# Nanobody design against a Thermoproteus zf-TFIIB domain-containing protein

Target sequence: MRPSPLWFETTYRCPSCGAPLVYIEKGGAAVLKCQACGGSVWTELREAGRFVVGGRLEWRRFMEFLYAAYAYRLAMKA

Starting nanobody, numbered sequentially: QVQLQESGGGLEQAGDSLRLSCAASGLTFSRYYDGWFRQAPGKEREFVAYIRSNGDITYYTNSVKGRFTISRDNAKNTVYLQMNSLKPEDTAVYYCARVGLDISSGGIRGKVYWGQGTQVTVSS

This is the structural model for those sequences.
């Protein structure tokens, strides 16, 4: 049985083009990707553990972490 | 708009310490991340460290872990990089940067602001 990827559209927008970013889990990675321009950032899924409080993932903090990384990476290439 | 002003760079000997400061002024964001980056001559700008606006999350590139510490003083709207056990390989222009989160009905969009850079030179 193949695992299904976790995938959903976030409320975060690409700093460059304004399109919605999608969150994807695959192969032990957590990925934040722009649907339009294809930019992305990733981290190991186990890094989400830094954002677990009381046994629950604080999703907003984890997404902010990934989005900051995305925004910095994009700005460094400009 | 946010304006960022670095200070504290200079010429140091290997093994010395140096503290960089980055004072932010202008528009206030409720959520933002500040970071330090560096660029050595002929090399790409590289990530050094960043810190969430409330200080609860920090992250470092591997080559500086245990030697550099990022911190902030929100009353002064200032972020710091304490650099200990300096090595010649730390020689670079150090830039601070801020990602401010703009929250609107259409979603959350970040904007990155850069400082002008401060030179750190470490001789052996």
């Amino acid at each position: 049985m193949r695992p299904s990827p976790l995938w959903f559209e976030t409320t975060y927008r690409c700093p460059s083009c304004g399109a919605p970013l999608v969150y994807i889990e695959k192969g032990g990675a957590a990925v934040l990707k722009c649907q339009a321009c294809g930019g992305s950032v990733w981290t190991e899924l186990r890094e989400a553990g830094r954002f677990v409080v009381g046994g629950r993932l604080e999703w907003r903090r984890f997404m902010e972490f990934l989005y900051a990384a995305y925004a910095y990476r994009l700005a460094m290439k400009a | 708009q946010v304006q960022l002003q670095e200070s504290g760079g200079g010429l140091e000997q290997a093994g010395d310490s140096l503290r960089l400061s980055c004072a932010a002024s202008g528009l206030t964001f409720s959520r933002y991340y500040d970071g330090w980056f560096r660029q050595a001559p002929g090399k790409e700008r590289e990530f050094v460290a960043y810190i969430r606006s409330n200080g609860d999350i920090t992250y470092y590139t591997n080559s500086v872990k245990g030697r550099f510490t990022i911190s902030r003083d929100n009353a002064k709207n200032t972020v710091y990089l304490q650099m200990n056990s300096l090595k010649p390989e730390d020689t670079a222009v150090y830039y601070c940067a801020r990602v401010g989160l703009d929250i609107s009905s259409g979603g959350i969009r970040g904007k990155v602001y850069w400082g002008q850079g401060t030179q750190v030179t470490v001789s052996s």

All structures and outcomes here were computationally predicted, and none was tested experimentally.

## Round 1: G35L+G106D

Introducing G35L+G106D greatly weakened predicted binding. In the starting design, the first baseline, CDR1 G35 and CDR3 G106 made backbone hydrogen bonds to target Y72 and R13, respectively. The variant could not be placed reliably, perhaps because one of these sites lacked room for a side chain.

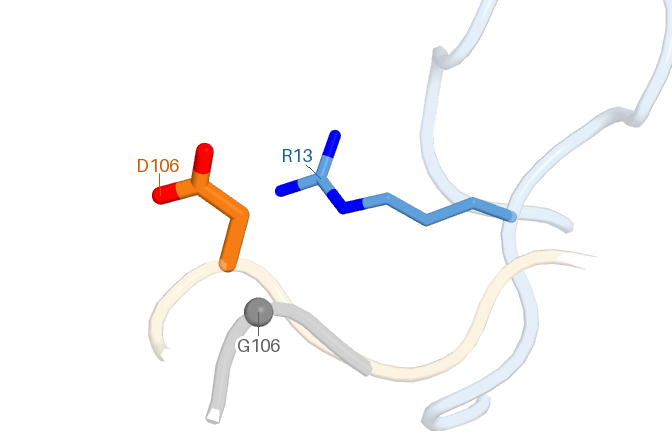
G106D beside target R13, with the old residue gray, the new one orange and the target blue. The close-ups each come from a single predicted structure, whose polar contacts are dashed; a bond that most other predictions lack is treated as absent in the text.

## Round 2: Y33F+A97Y+R109W

The Y33F+A97Y+R109W variant was predicted to bind far less strongly than the baseline. Binder Y33 had hydrogen-bonded to target E64, A97 had packed against target Y72, and R109 had hydrogen-bonded to the target backbone at C14–S16. No dependable pose emerged; lost hydrogen bonds or crowding near Y72 could have been responsible.

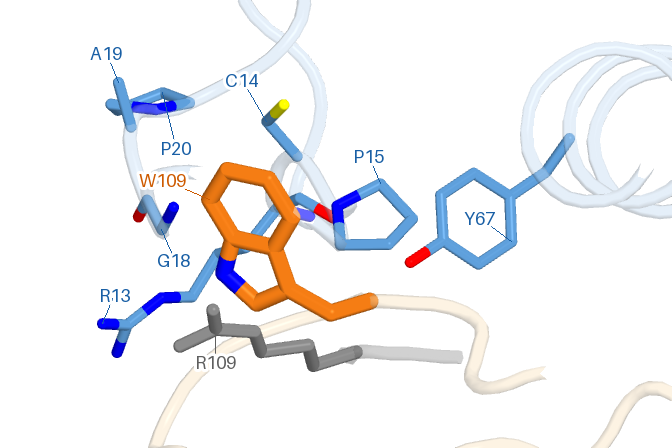
R109W overlaid on the earlier pose, near target R13, C14, P15 and Y67.

## Round 3: N54G+D56G+R109G

In simulations, N54G+D56G+R109G was predicted to bind more favorably and became the baseline. Binder position 54 had no steady contact either way. CDR2 lost the D56 salt bridge to target R61, and CDR3 lost the R109 hydrogen bonds. Elsewhere, binder Y33, V99 and I103 gained packing on target F65, A68 and Y12, respectively, so repacking may have outweighed the losses.

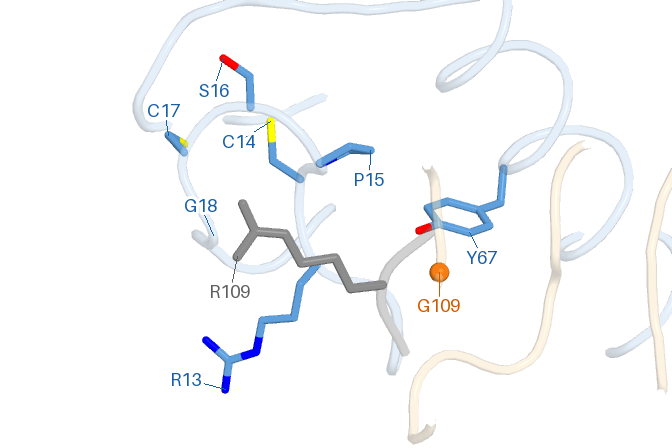
R109G near target C14, P15, S16 and Y67.

## Round 4: R52N+G56D

R52N+G56D seemed to help predicted binding and was carried forward. Binder R52 had paired with target E64 but also lay near the positive target R61. Neutral N52 gave up both the attraction and the repulsion, while the restored D56 regained its salt bridge to R61. Together they probably suited that arginine better.

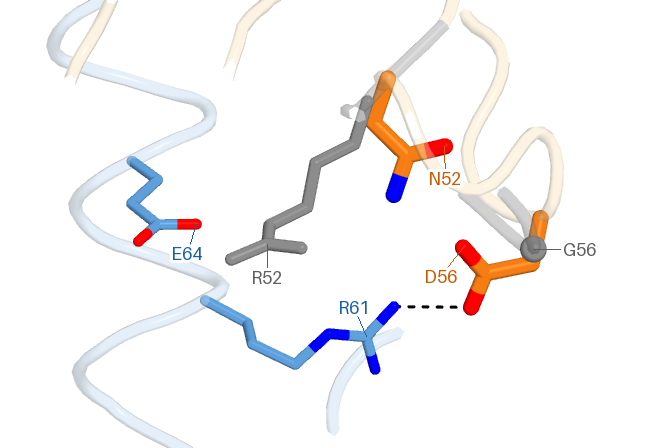
R52N+G56D with target R61 and E64.

## Round 5: G35V+G109F

G35V+G109F was predicted to be highly detrimental to binding. Binder F109 packed against target R13, but V35 lost the glycine's light contact with target Y72, and nearby binder Y33 lost its backbone hydrogen bond to that tyrosine. The branched valine may have disturbed the fit there.

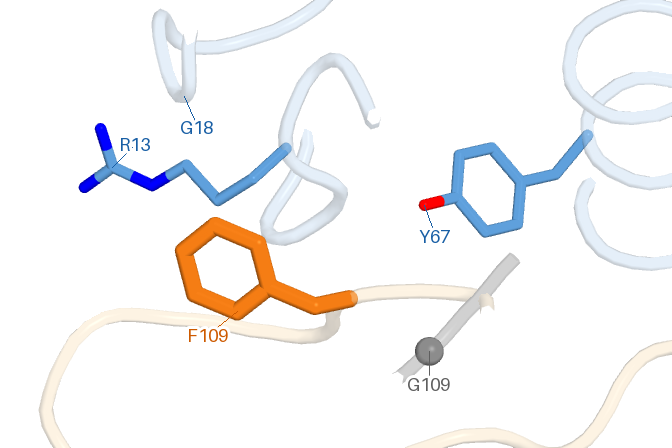
G109F near target R13, G18 and Y67.

## Round 6: D34L+R98K+G110A

With D34L+R98K+G110A, modelled binding weakened. Binder positions 34 and 98 only grazed target Y72 before and after, while A110 gained packing and a backbone hydrogen bond with target Y67. These contacts did not explain the decline.

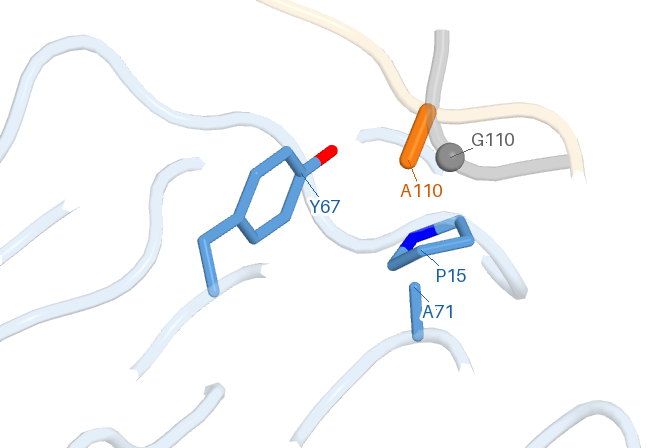
G110A near target P15, Y67 and A71.

## Round 7: R98Y+L101F

The R98Y+L101F variant appeared in the prediction to bind much less strongly than the baseline. Binder position 98 remained marginal to the interface. In CDR3, L101 had rested on target E64 and Y67, whereas F101 lay against target Y12, and binder R31 lost its salt bridge to E64. The larger ring may have fitted the leucine's site poorly.

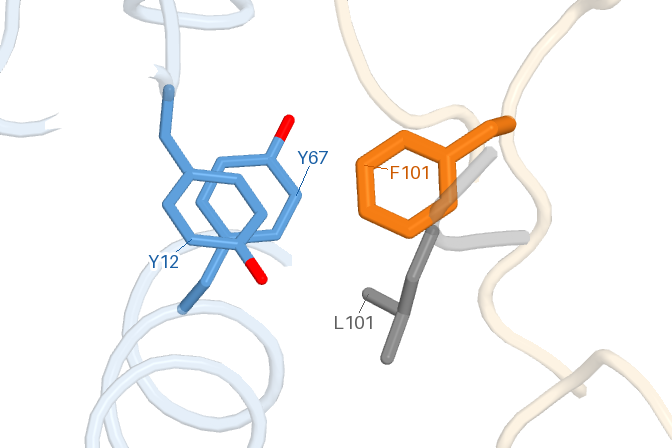
L101F near target Y12 and Y67, with the old binder overlaid on the new pose.

## Round 8: F29S+G54N+I57S

In the simulated complex, F29S+G54N+I57S was predicted to bind less favorably than the baseline. Binder positions 29 and 54 made no steady target contact in either form. CDR2 I57 had packed against target F51, R61 and F65, but the small, polar serine only brushed F51. Lost hydrophobic packing was a plausible cause.

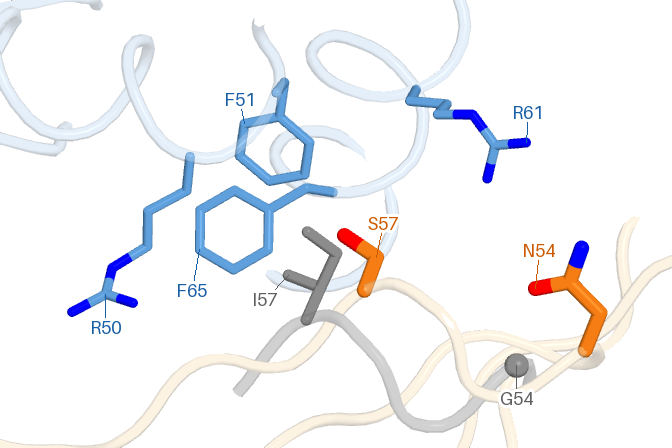
I57S+G54N with target R50, F51, R61 and F65.

## Round 9: S30G+Y33S+K111S

S30G+Y33S+K111S helped computed binding and became the baseline. Binder positions 30 and 111 stayed clear of the target. S33 gave up the tyrosine's packing on target E64, F65 and A68, while CDR2 S53 gained hydrogen bonds to E64. Removing the ring may have let CDR2 approach that glutamate.

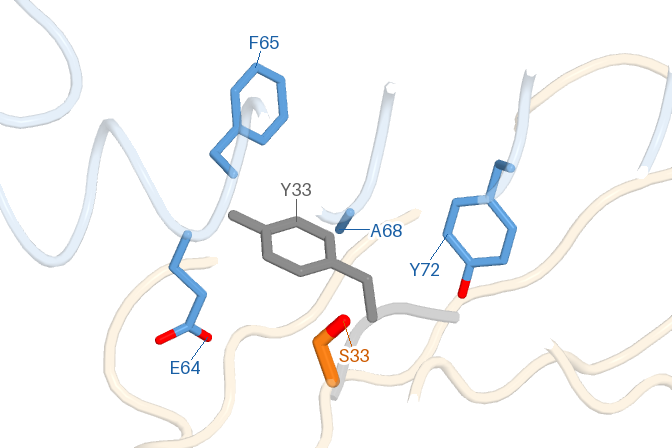
Y33S near target E64, F65, A68 and Y72.

## Round 10: S53H+R98S+L101N

Applied to this baseline, S53H+R98S+L101N was predicted to harm binding. Binder H53 lost the serine's hydrogen bonds to target E64, and position 98 still only skimmed target Y72. N101 gained a backbone hydrogen bond with target Y12 but lost the leucine's packing on target Y67. Either loss could have mattered.

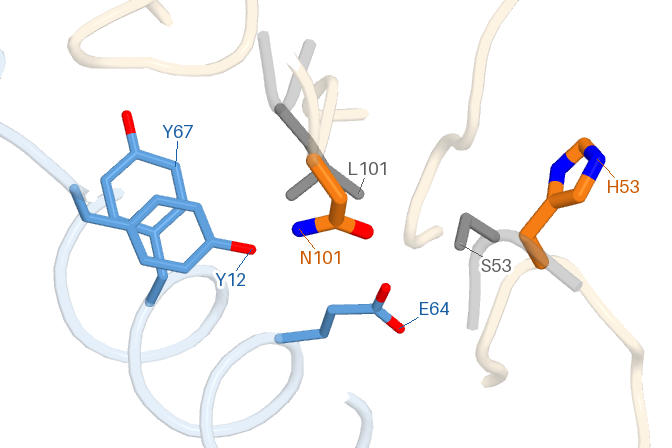
L101N+S53H with target Y12, E64 and Y67.

## Round 11: V99T+G110T

When V99T+G110T was introduced, predicted binding fell. Binder V99 had packed against target A71 and Y72; the more polar threonine met target Y67 instead. T110 lost the glycine's backbone hydrogen bond to Y67. New CDR3 contacts with target P15 and G18 apparently did not compensate.

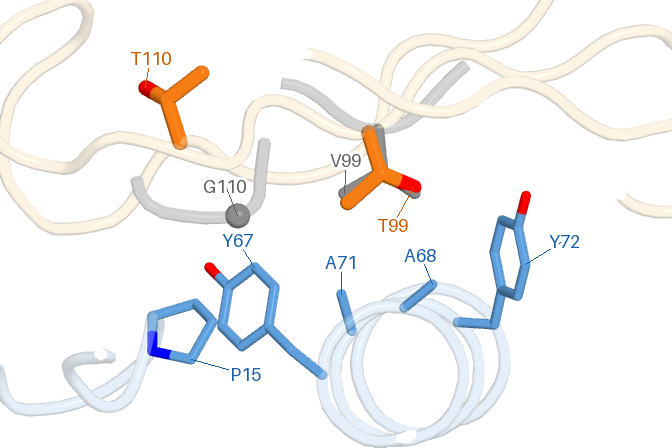
V99T+G110T with target P15, Y67, A71 and Y72.

## Round 12: R31W+G100I+V112W

The R31W+G100I+V112W variant was expected to bind far less strongly than the baseline. Binder R31 had formed a salt bridge with target E64, G100 had grazed Y67, and V112 had nestled against A71, Y72 and A75. The variant's pose was unreliable, but losing the charge or forcing tryptophan against the helix could have explained the drop.

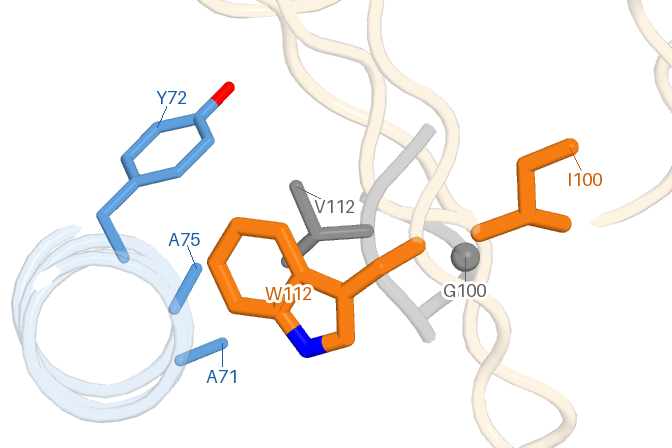
V112W+G100I with target A71, Y72 and A75.

## Round 13: G100S+I108V

In simulations, G100S+I108V was predicted to bind about as favorably as the baseline, which was kept. Binder S100 touched target Y67 as lightly as glycine had, and the shorter V108 lost most of its contact with target P15. New packing of binder V99 on target A68 may have offset this.

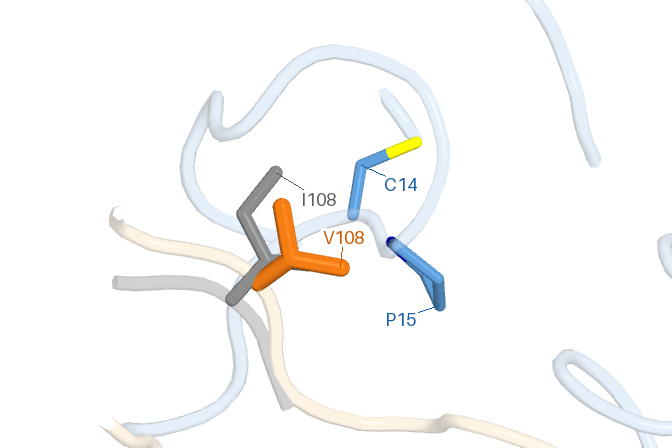
I108V beside target C14 and P15.

## Round 14: G100V+G107S

G100V+G107S seemed to improve modelled binding and became the baseline. Binder V100 made no steady target contact. S107, however, hydrogen-bonded to target R13, which the glycine had not engaged, and binder D102 gained a salt bridge to the same arginine. This polar grip on the target's loop probably contributed.

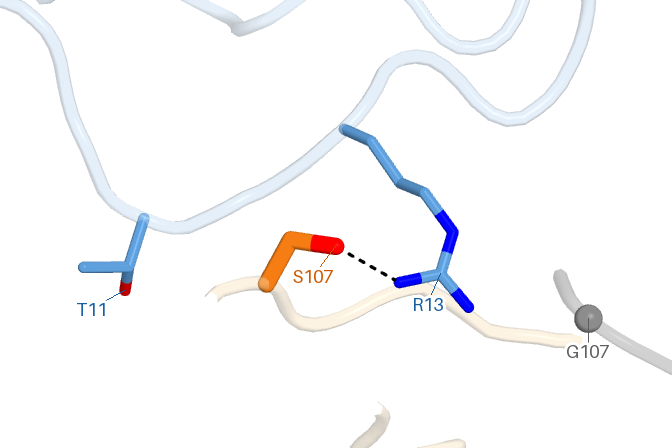
G107S near target T11 and R13, with the old binder overlaid on the new pose.

## Round 15: G35Q+A97V

G35Q+A97V was predicted to be very damaging to binding. Both binder positions had bordered target Y72, with A97 providing packing and a backbone hydrogen bond. The variant had no trustworthy pose. As in rounds 1, 2 and 5, added bulk beside Y72 was a likely problem.

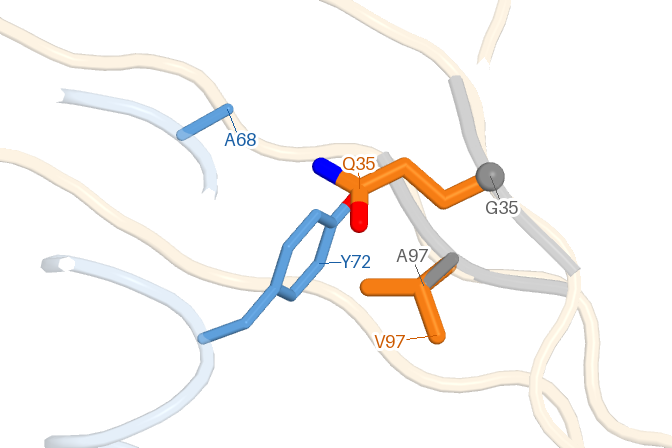
G35Q+A97V overlaid on the earlier pose, near target A68 and Y72.

## Round 16: V99L+G109L

V99L+G109L left predicted binding essentially unchanged and was not adopted. Binder L99 reached target Y67 and A71 in addition to A68, and L109 packed against target R13. However, R13 lost its salt bridge with binder D102 and its backbone hydrogen bond with S107. The packing gains and polar losses may have cancelled.

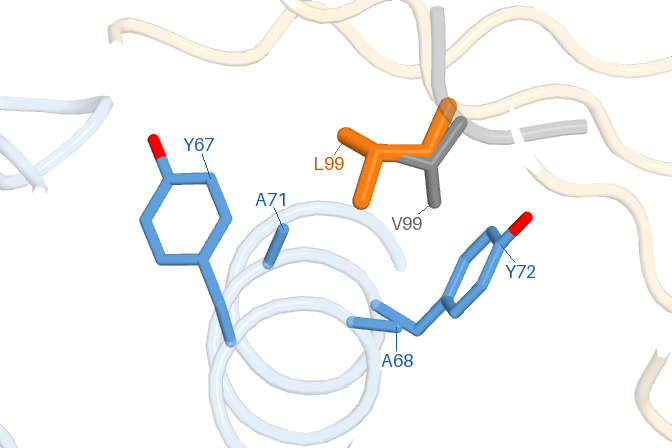
V99L with target Y67, A68, A71 and Y72.

## Final design: S30G+Y33S+R52N+N54G+G100V+G107S+R109G+K111S

The round 14 design was the best overall, with a confidently modelled interface and far better predicted binding than the start.

Final sequence: QVQLQESGGGLEQAGDSLRLSCAASGLTFGRYSDGWFRQAPGKEREFVAYINSGGDITYYTNSVKGRFTISRDNAKNTVYLQMNSLKPEDTAVYYCARVVLDISSGSIGGSVYWGQGTQVTVSS

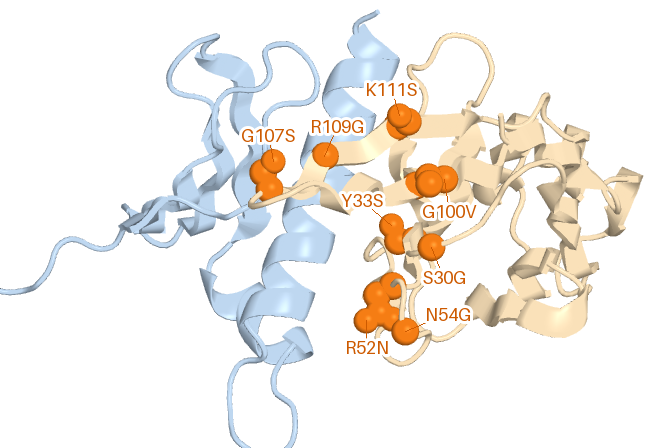
The final complex, with the target pale blue, the binder pale orange and side chains that differ from the start as orange spheres.

## What the predictions favored

No mutation was tried alone, so these preferences are inferences.

Around target A68, A71, Y72, A75 and M76, the predictions favored hydrophobic packing from binder F37, V99, V112 and W114, with leucine also tolerated at 99. Binder G35 and A97 were best left small: every variant enlarging either fared far worse. Binder L101 and G110 suited target Y67, while Y50, I57 and Y59 covered the aromatic patch of target F51 and F65.

Charged target residues favored complementary partners: binder R31 and S53 for E64, D56 for R61, and D102 and S107 for R13. Beside them, small or neutral residues at binder 33 and 52 accompanied improvements.

Changes to avoid included bulk near target Y72, a positive charge near target R61, and polar replacements for binder I57, V99 or L101. Every variant replacing binder R98 also did worse, although that residue hardly met the target.